Designing a minibinder for threonylcarbamoyl-AMP synthase

How does a small helical protein grip a surface made mostly of loops, where positive and negative charges sit among prolines and other nonpolar side chains? This site on threonylcarbamoyl-AMP synthase from Gammaproteobacteria poses that problem: a binder must cover greasy surface while finding partners for the polar groups it takes out of water.

The target sequence: MQTIDSYTASNLLHDGEIIIYPTESIYGIGCDPWNESSVNKIYEIKNRPSNKPMIIVGSDIAQIEKLVDVRSLNRSVIDSWPGHSTWLIPSDKSCPPWLKDAITAKVAIRISEHETVKKLCIDFGKPLISTSANLSEVLPSKDKAEIEKIFSSSIEYIVEGSLGGSESPSIIRDMLTGEIVRS

The starting binder, 64 residues long: MSEREREIKNLLDAYEEAVENLNADPYIIEYVVEQLGEFGDPEALKRYRELRKRRQRRKAEAAQ

Predicted complex (target, then binder):
């Protein structure tokens, strides 16, 4: 597996490639959210059930303007970002169908403060797909060498950088109800 | 017991149910695995690996 910088990753993402990158707590798998083929490939690589959309992570609110109506974001959402909170938000009409829940039409969004994730999104110019770097039922590893061993047959690129210091899962909340969707 | 410890226990209990019931919802199983990995508690990870081995053995036996 080739270790790359964020500038190289941005070019590969635009070409529809899939990357592994460090996040706040564990390694993530990402691609261009608007590339349906790449998104479907991640579901295949992970053997992940596709009935729930993957999280979309951005560097700032401007990056999600094509996914949600940013004028509709409430204070709780805005005040939590950038941060460790993921919000389920009603999708904008322009949001592709493979990025949102087919029943609720909500999309899962987070604005990250992690240095590598921010730089990736900035260099790419768009938000990223974000899902944990693990195979079905296999615990995510925080060891770069183990990640490379698991995914070397399916993913060619891993972005340089350190995991953040987070020791707990991100909280997922529904914007309209405020309810915690998990935990 | 702390809230962190309670959440970890609830995740492990949910997975242990999936060891006993091979028709458990795959989405719940994936969710448990991701959450345990993000918590990163060494004892919880060790317990999860034991349960996963039991589940894989039961799945193999059921397929015979």

All structures and outcomes here come from computation, with no assay behind them. Each round mutates the current lead, the best binder so far, and is judged against it.

Round 1. True or false: E38->Y, in the binder's second helix, weakens binding.

Prediction: False, modelled binding strengthens. The glutamate hydrogen-bonds to target S25 and the S170 backbone and lies against I26 and P169, whereas tyrosine rests on target E167. The whole binder shifts. Its P26 meets target K52 and its Y27 gains packing and a hydrogen bond with target P53, while its R4 and E34 lose polar contacts. The benefit may come from this new seating. The variant becomes the current lead.

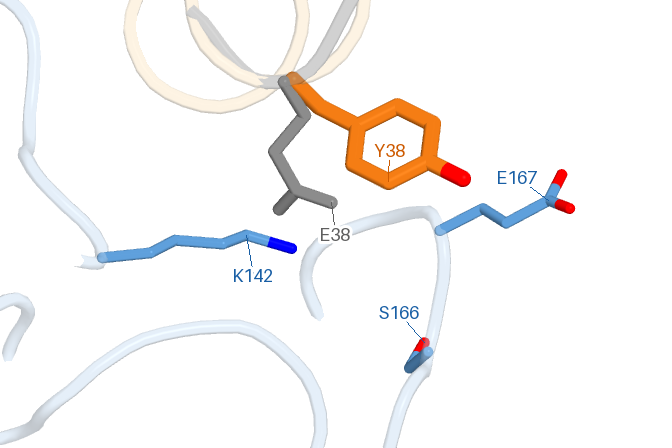
E38->Y near target K142, S166 and E167, with the old binder laid onto the new pose, the old side chain gray, the new one orange and target residues blue. Dashes in these pictures mark polar contacts in a single prediction; the discussion ignores those that don't recur across predictions.

Round 2. What is Y27->W, also in the second helix, likely to do to binding?

Prediction: Likely diminish it greatly. Tyrosine nestles among target K52, P53, L88, I172 and V181 and hydrogen-bonds to the P53 backbone, while its own backbone bonds to target R182. Tryptophan keeps only the packing against K52, P53 and L88, suggesting that the larger ring fits poorly.

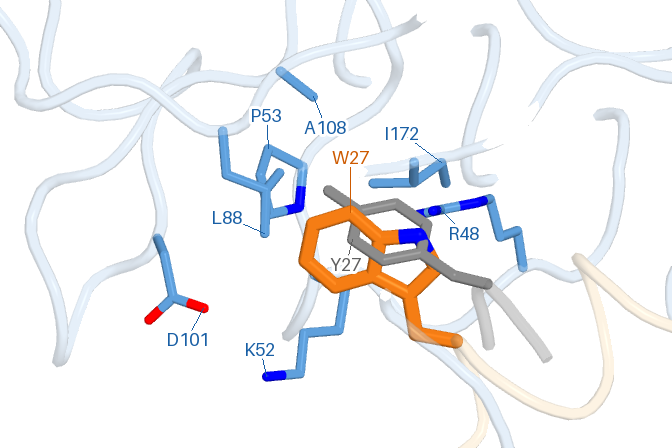
Y27->W among target K52, P53, L88 and I172.

Round 3. Suppose someone swaps in Y27->F. Is that an upgrade for binding?

Prediction: No, a large predicted downgrade. Phenylalanine touches target P53, A108 and I172 but makes neither of tyrosine's hydrogen bonds. Since the two side chains differ only by a hydroxyl, that group probably holds the ring in place.

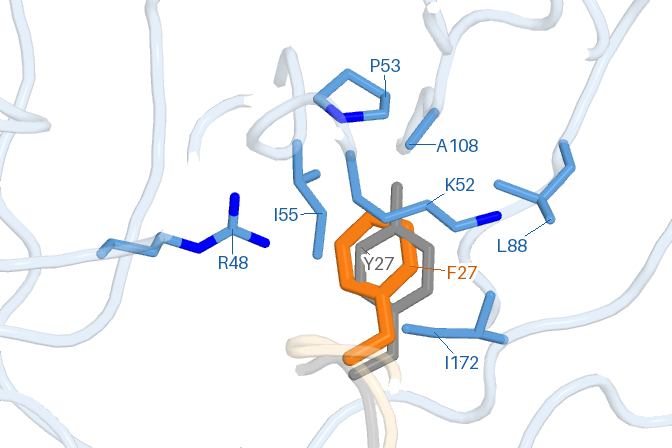
Y27->F among target P53, L88, A108 and I172.

Round 4. Does Y27->L together with Y38->E reduce binding?

Prediction: Yes, computed binding falls. Leucine exchanges tyrosine's network for a contact with target I55, and the restored glutamate leaves target E167 for a salt bridge with K142. Either mutation could be responsible.

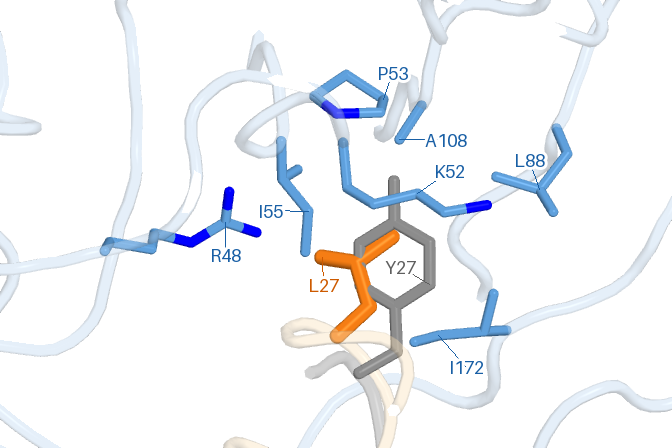
Y27->L near target P53, I55 and L88.

Round 5. Is the variant with Y27->M and, in the third helix, R52->Q better, worse or the same as the current lead?

Prediction: Far worse in modelled binding. Methionine reaches target P53, L88, A108 and I172, but without tyrosine's hydrogen bonds. Glutamine only grazes target E137, whose backbone the arginine bonds to, and binder Y31 loses its hold on target P169 and S183. The cost may be spread over both helices.

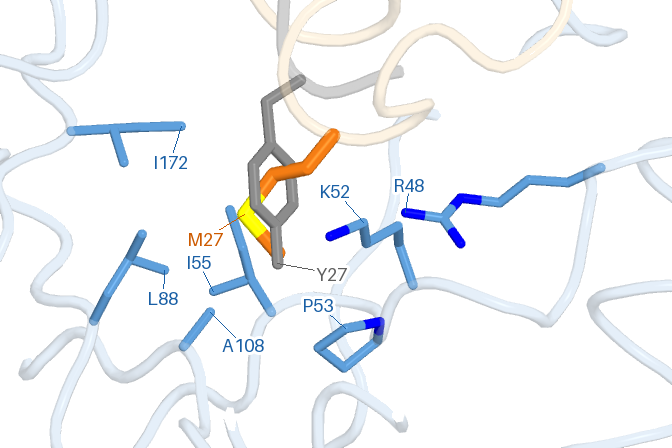
Y27->M among target P53, L88, A108 and I172.

Round 6. True or false: R52->Q with R55->K weakens binding.

Prediction: True, it is expected to be much weaker. Both arginines hold target E137, R52 by a hydrogen bond to its backbone and R55 by a salt bridge. Lysine keeps a positive charge, but neither replacement has arginine's reach or broad guanidinium group. That may explain the loss, though the variant cannot be reliably placed on the target.

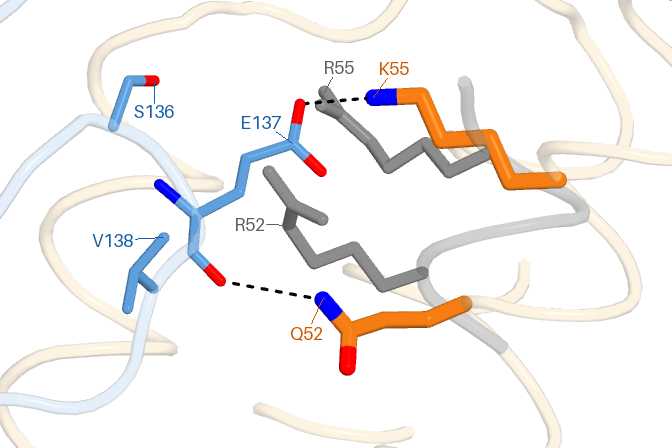
R52->Q and R55->K beside target S136, E137 and V138.

Round 7. What are Y38->S and Q56->H together likely to do to binding?

Prediction: Likely diminish it sharply. Serine trades tyrosine's packing on target E167 for hydrogen bonds with K142 and E167 and contact with P169. Binder position 56, previously without a steady partner, just brushes target E137. These local contacts do not explain the drop, although elsewhere binder Y27 loses its bond to target R182 and binder Y31 leaves target P169.

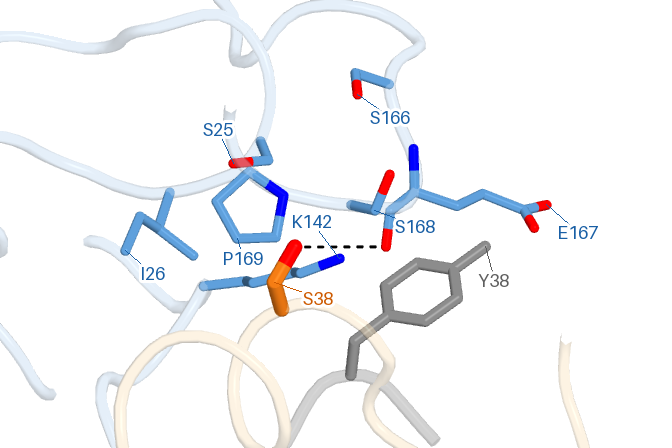
Y38->S near target K142, E167 and P169.

Round 8. Suppose I29->H goes into the second helix. Is that an upgrade?

Prediction: No, a steep downgrade in computed binding. Isoleucine lies against target E137, while the histidine variant has no dependable binding position. A flat, polar ring may be a poor substitute for branched hydrocarbon here, even beside a charged partner.

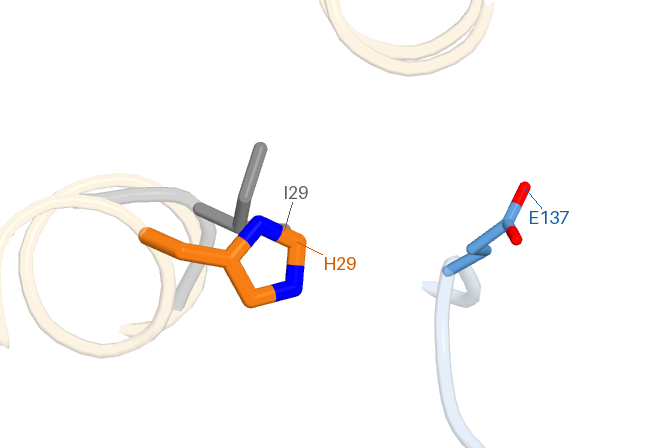
I29->H beside target E137.

Round 9. Does E30->Y, one residue along, reduce binding?

Prediction: Yes, predicted binding drops a long way. Glutamate lies against target R48 and forms a salt bridge with it. The variant's placement is uncertain, but a neutral, bulky tyrosine cannot supply that charge pairing, which plausibly accounts for the loss.

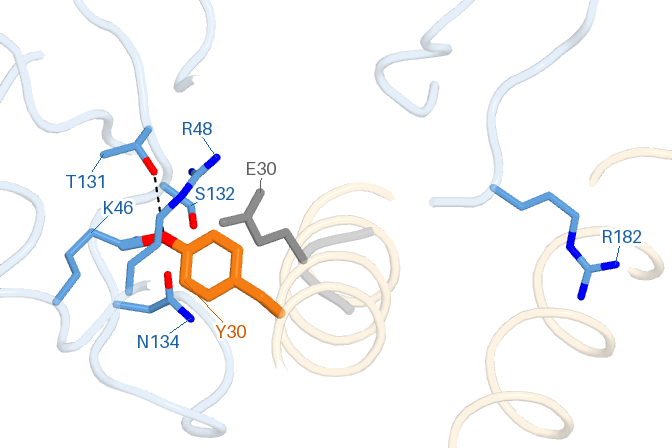
E30->Y near target K46, R48, T131 and R182.

Round 10. Is Y27->W with E34->R better, worse or the same as the current lead?

Prediction: Much worse, as modelled. Tryptophan keeps the hydrogen bond to target P53 this time, but lacks tyrosine's contacts with V181 and R182. Arginine preserves glutamate's packing against target I26 and P169 and loses its hydrogen bond to S25. Tryptophan is already costly alone, so arginine's share is unclear.

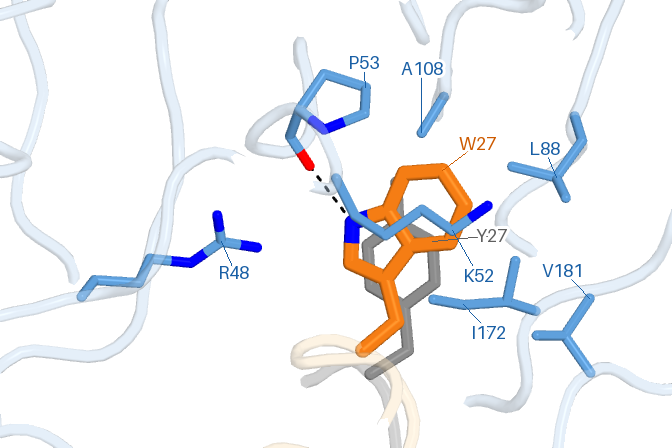
Y27->W among target K52, P53, A108, I172 and V181.

Round 11. True or false: P26->K, early in the second helix, weakens binding.

Prediction: True, computed binding is far weaker. Proline sits against target N51 and K52, and no trustworthy arrangement emerges with lysine. Losing a rigid ring and adding positive charge beside target K52 could both contribute.

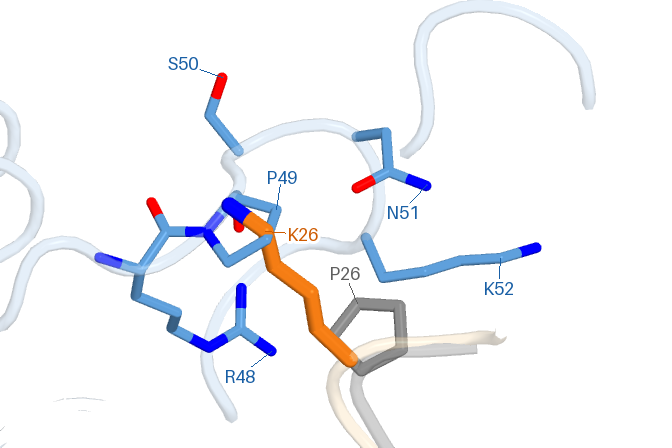
P26->K near target P49, N51 and K52, with the variant laid onto the earlier design's pose.

Round 12. What is Y27->N with Q35->K likely to do to binding?

Prediction: Likely diminish it. Asparagine hydrogen-bonds to target R48 and the P53 backbone but gives up the ring's packing. Lysine keeps glutamine's contact with target P169 and loses S168. Hydrogen bonding alone seems insufficient at binder position 27, though the second mutation clouds that inference.

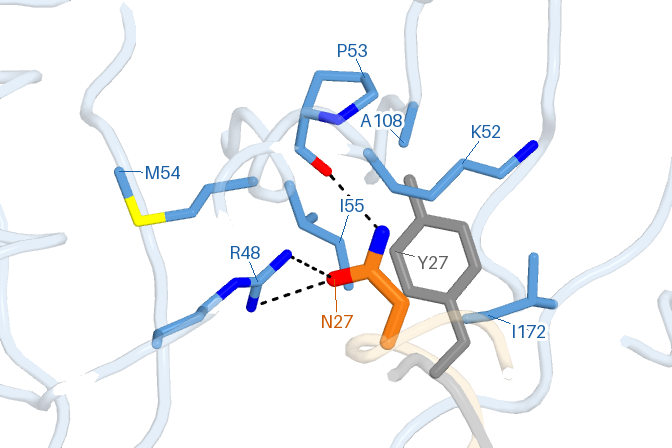
Y27->N near target R48, K52 and P53.

Round 13. Suppose someone swaps in E30->I. Is that an upgrade?

Prediction: No, a major predicted downgrade. Isoleucine cannot replace the salt bridge to target R48, and the variant's contacts cannot be assigned with confidence. Aromatic and aliphatic replacements fare alike here, which points to the missing negative charge.

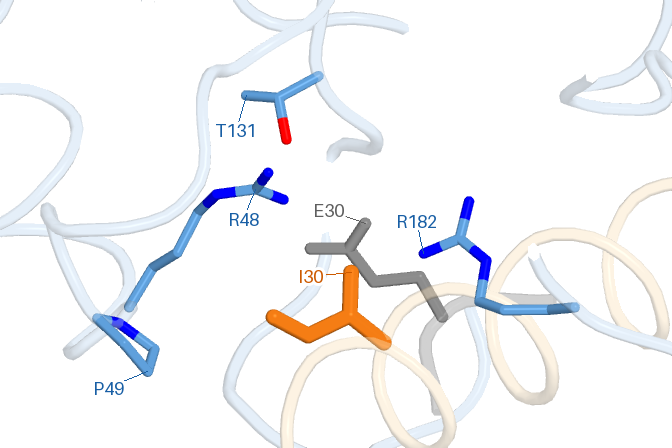
E30->I near target R48, P49, T131 and R182.

Round 14. Does Q35->S together with Y38->Q reduce binding?

Prediction: No, modelled binding increases. Glutamine at 38 keeps tyrosine's contact with target E167 and adds a hydrogen bond to K142. Serine at 35 gives up most of the packing against target S168 and P169, while binder P26 gains target P49. A long, neutral amide may suit the opposite charges of K142 and E167, but neither mutation is tested alone. Both pass into the current lead.

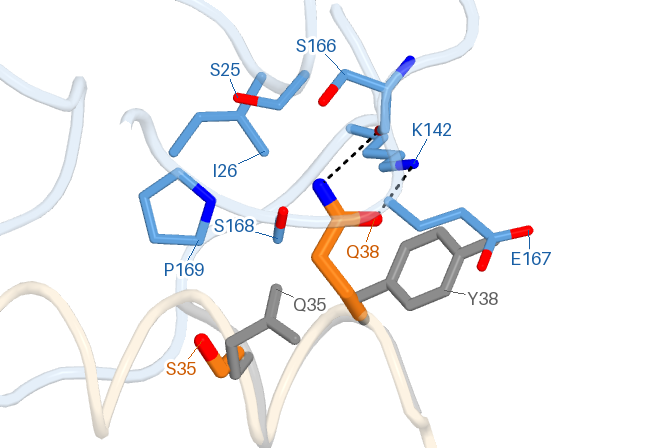
Y38->Q and Q35->S near target K142, E167, S168 and P169.

Round 15. Is V33->N with E34->D better, worse or the same as the current lead?

Prediction: Far worse in computed binding. In the middle of the second helix, valine covers target E137 and L139, while glutamate bonds to target S25 and touches I26 and P169. The variant has no reliable pose. Making one side chain polar and shortening the other could each be harmful.

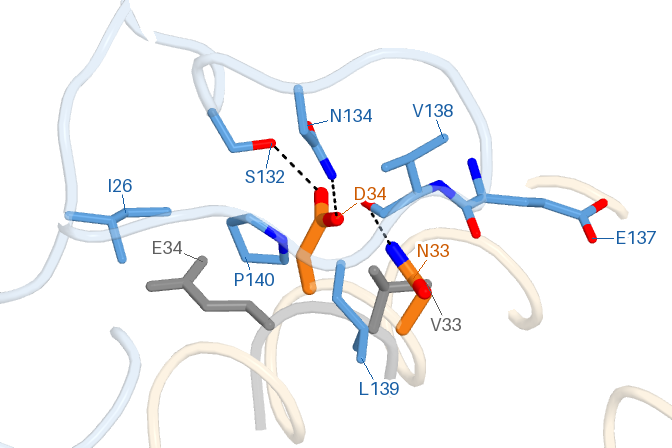
V33->N and E34->D near target I26, E137 and L139.

Round 16. True or false: I28->V, in the second helix, weakens binding.

Prediction: False; predicted binding barely shifts. Isoleucine leans on target R182, whereas the smaller valine only skims target V181. That packing appears dispensable, and the current lead stays as it is.

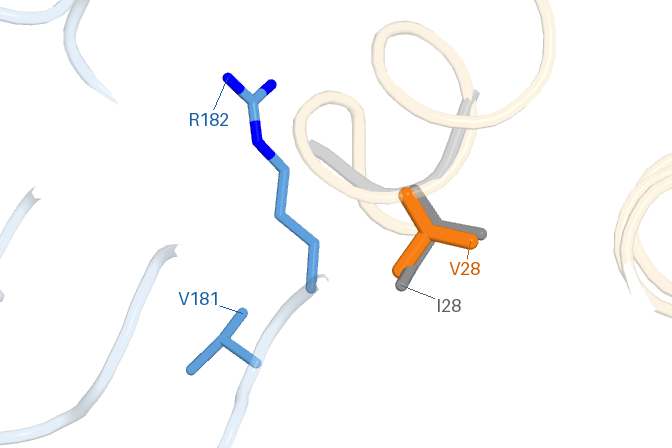
I28->V beside target V181 and R182.

Round 17. What are Y31->G in the second helix and Y48->F in the third likely to do to binding?

Prediction: Likely enhance it. Binder Y31 lies against target P169, R182 and S183 and bonds to the S183 backbone, while glycine makes only faint contact. Phenylalanine at 48 stays on target L139 but drops the hydrogen bond to the E137 backbone. Binder I28 also leaves target R182. These losses do not explain the gain, and neither mutation can be credited separately. Both join the current lead.

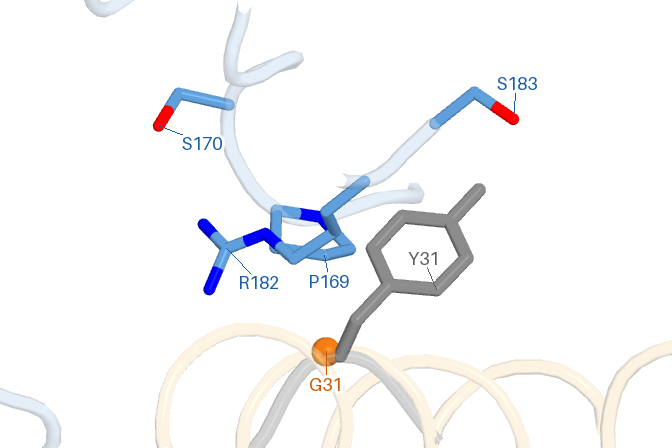
Y31->G near target P169, S170, R182 and S183.

Round 18. Suppose E30->Y and G37->T go into the second helix together. Is that an upgrade?

Prediction: No, a large downgrade in expected binding. Tyrosine removes the charge that pairs with target R48, and threonine adds bulk where glycine just brushes target L139. The new contacts are uncertain. E30->Y is damaging alone in an earlier lead, so threonine need not be the cause.

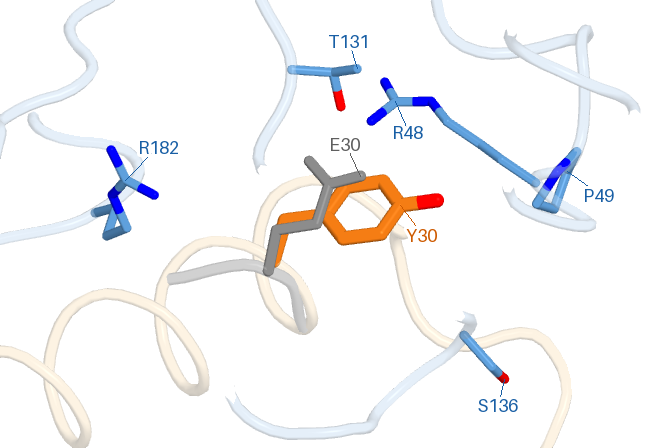
E30->Y near target R48, P49, T131 and S136.

The best design overall comes from round 17 and is predicted to bind far better than the start, with a confidently modelled interface. It carries Y31->G, Q35->S, E38->Q (by way of tyrosine) and Y48->F.

Its sequence: MSEREREIKNLLDAYEEAVENLNADPYIIEGVVESLGQFGDPEALKRFRELRKRRQRRKAEAAQ

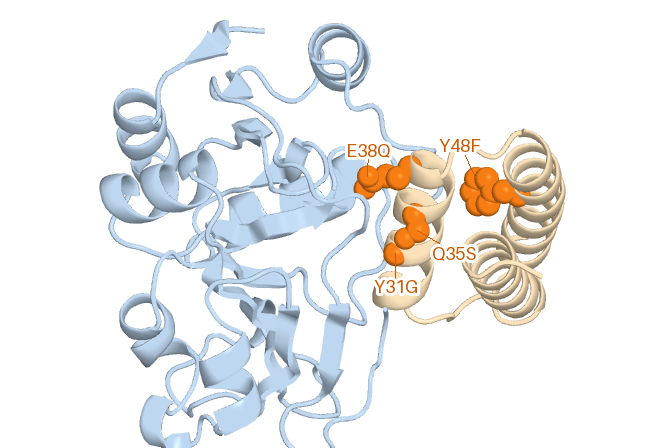
The whole final complex, with the target pale blue, the binder pale orange and side chains that differ from the start as orange spheres.

What does this target want from a binder? The predictions favor tyrosine at binder position 27, with its ring among target K52, P53, L88 and I172 and a hydrogen bond to the P53 backbone. They also favor proline at 26 and a glutamate at 30 to pair with target R48. Around target E137 and L139, the best design places nonpolar I29, V33, L45 and F48, while its Y15, R52, R55 and K59 make polar contacts with E137. Of that group, only I29 is tested alone. With less certainty, the predictions favor glutamate at 34 reaching target S25 and glutamine at 38 reaching target K142, and they allow small residues at 28, 31 and 35.

They disfavor every tested replacement of binder Y27, an uncharged residue at 30, lysine at 26 and histidine at 29. They also disfavor giving up the arginines at 52 and 55 together, or pairing a polar residue at 33 with a shorter acid at 34.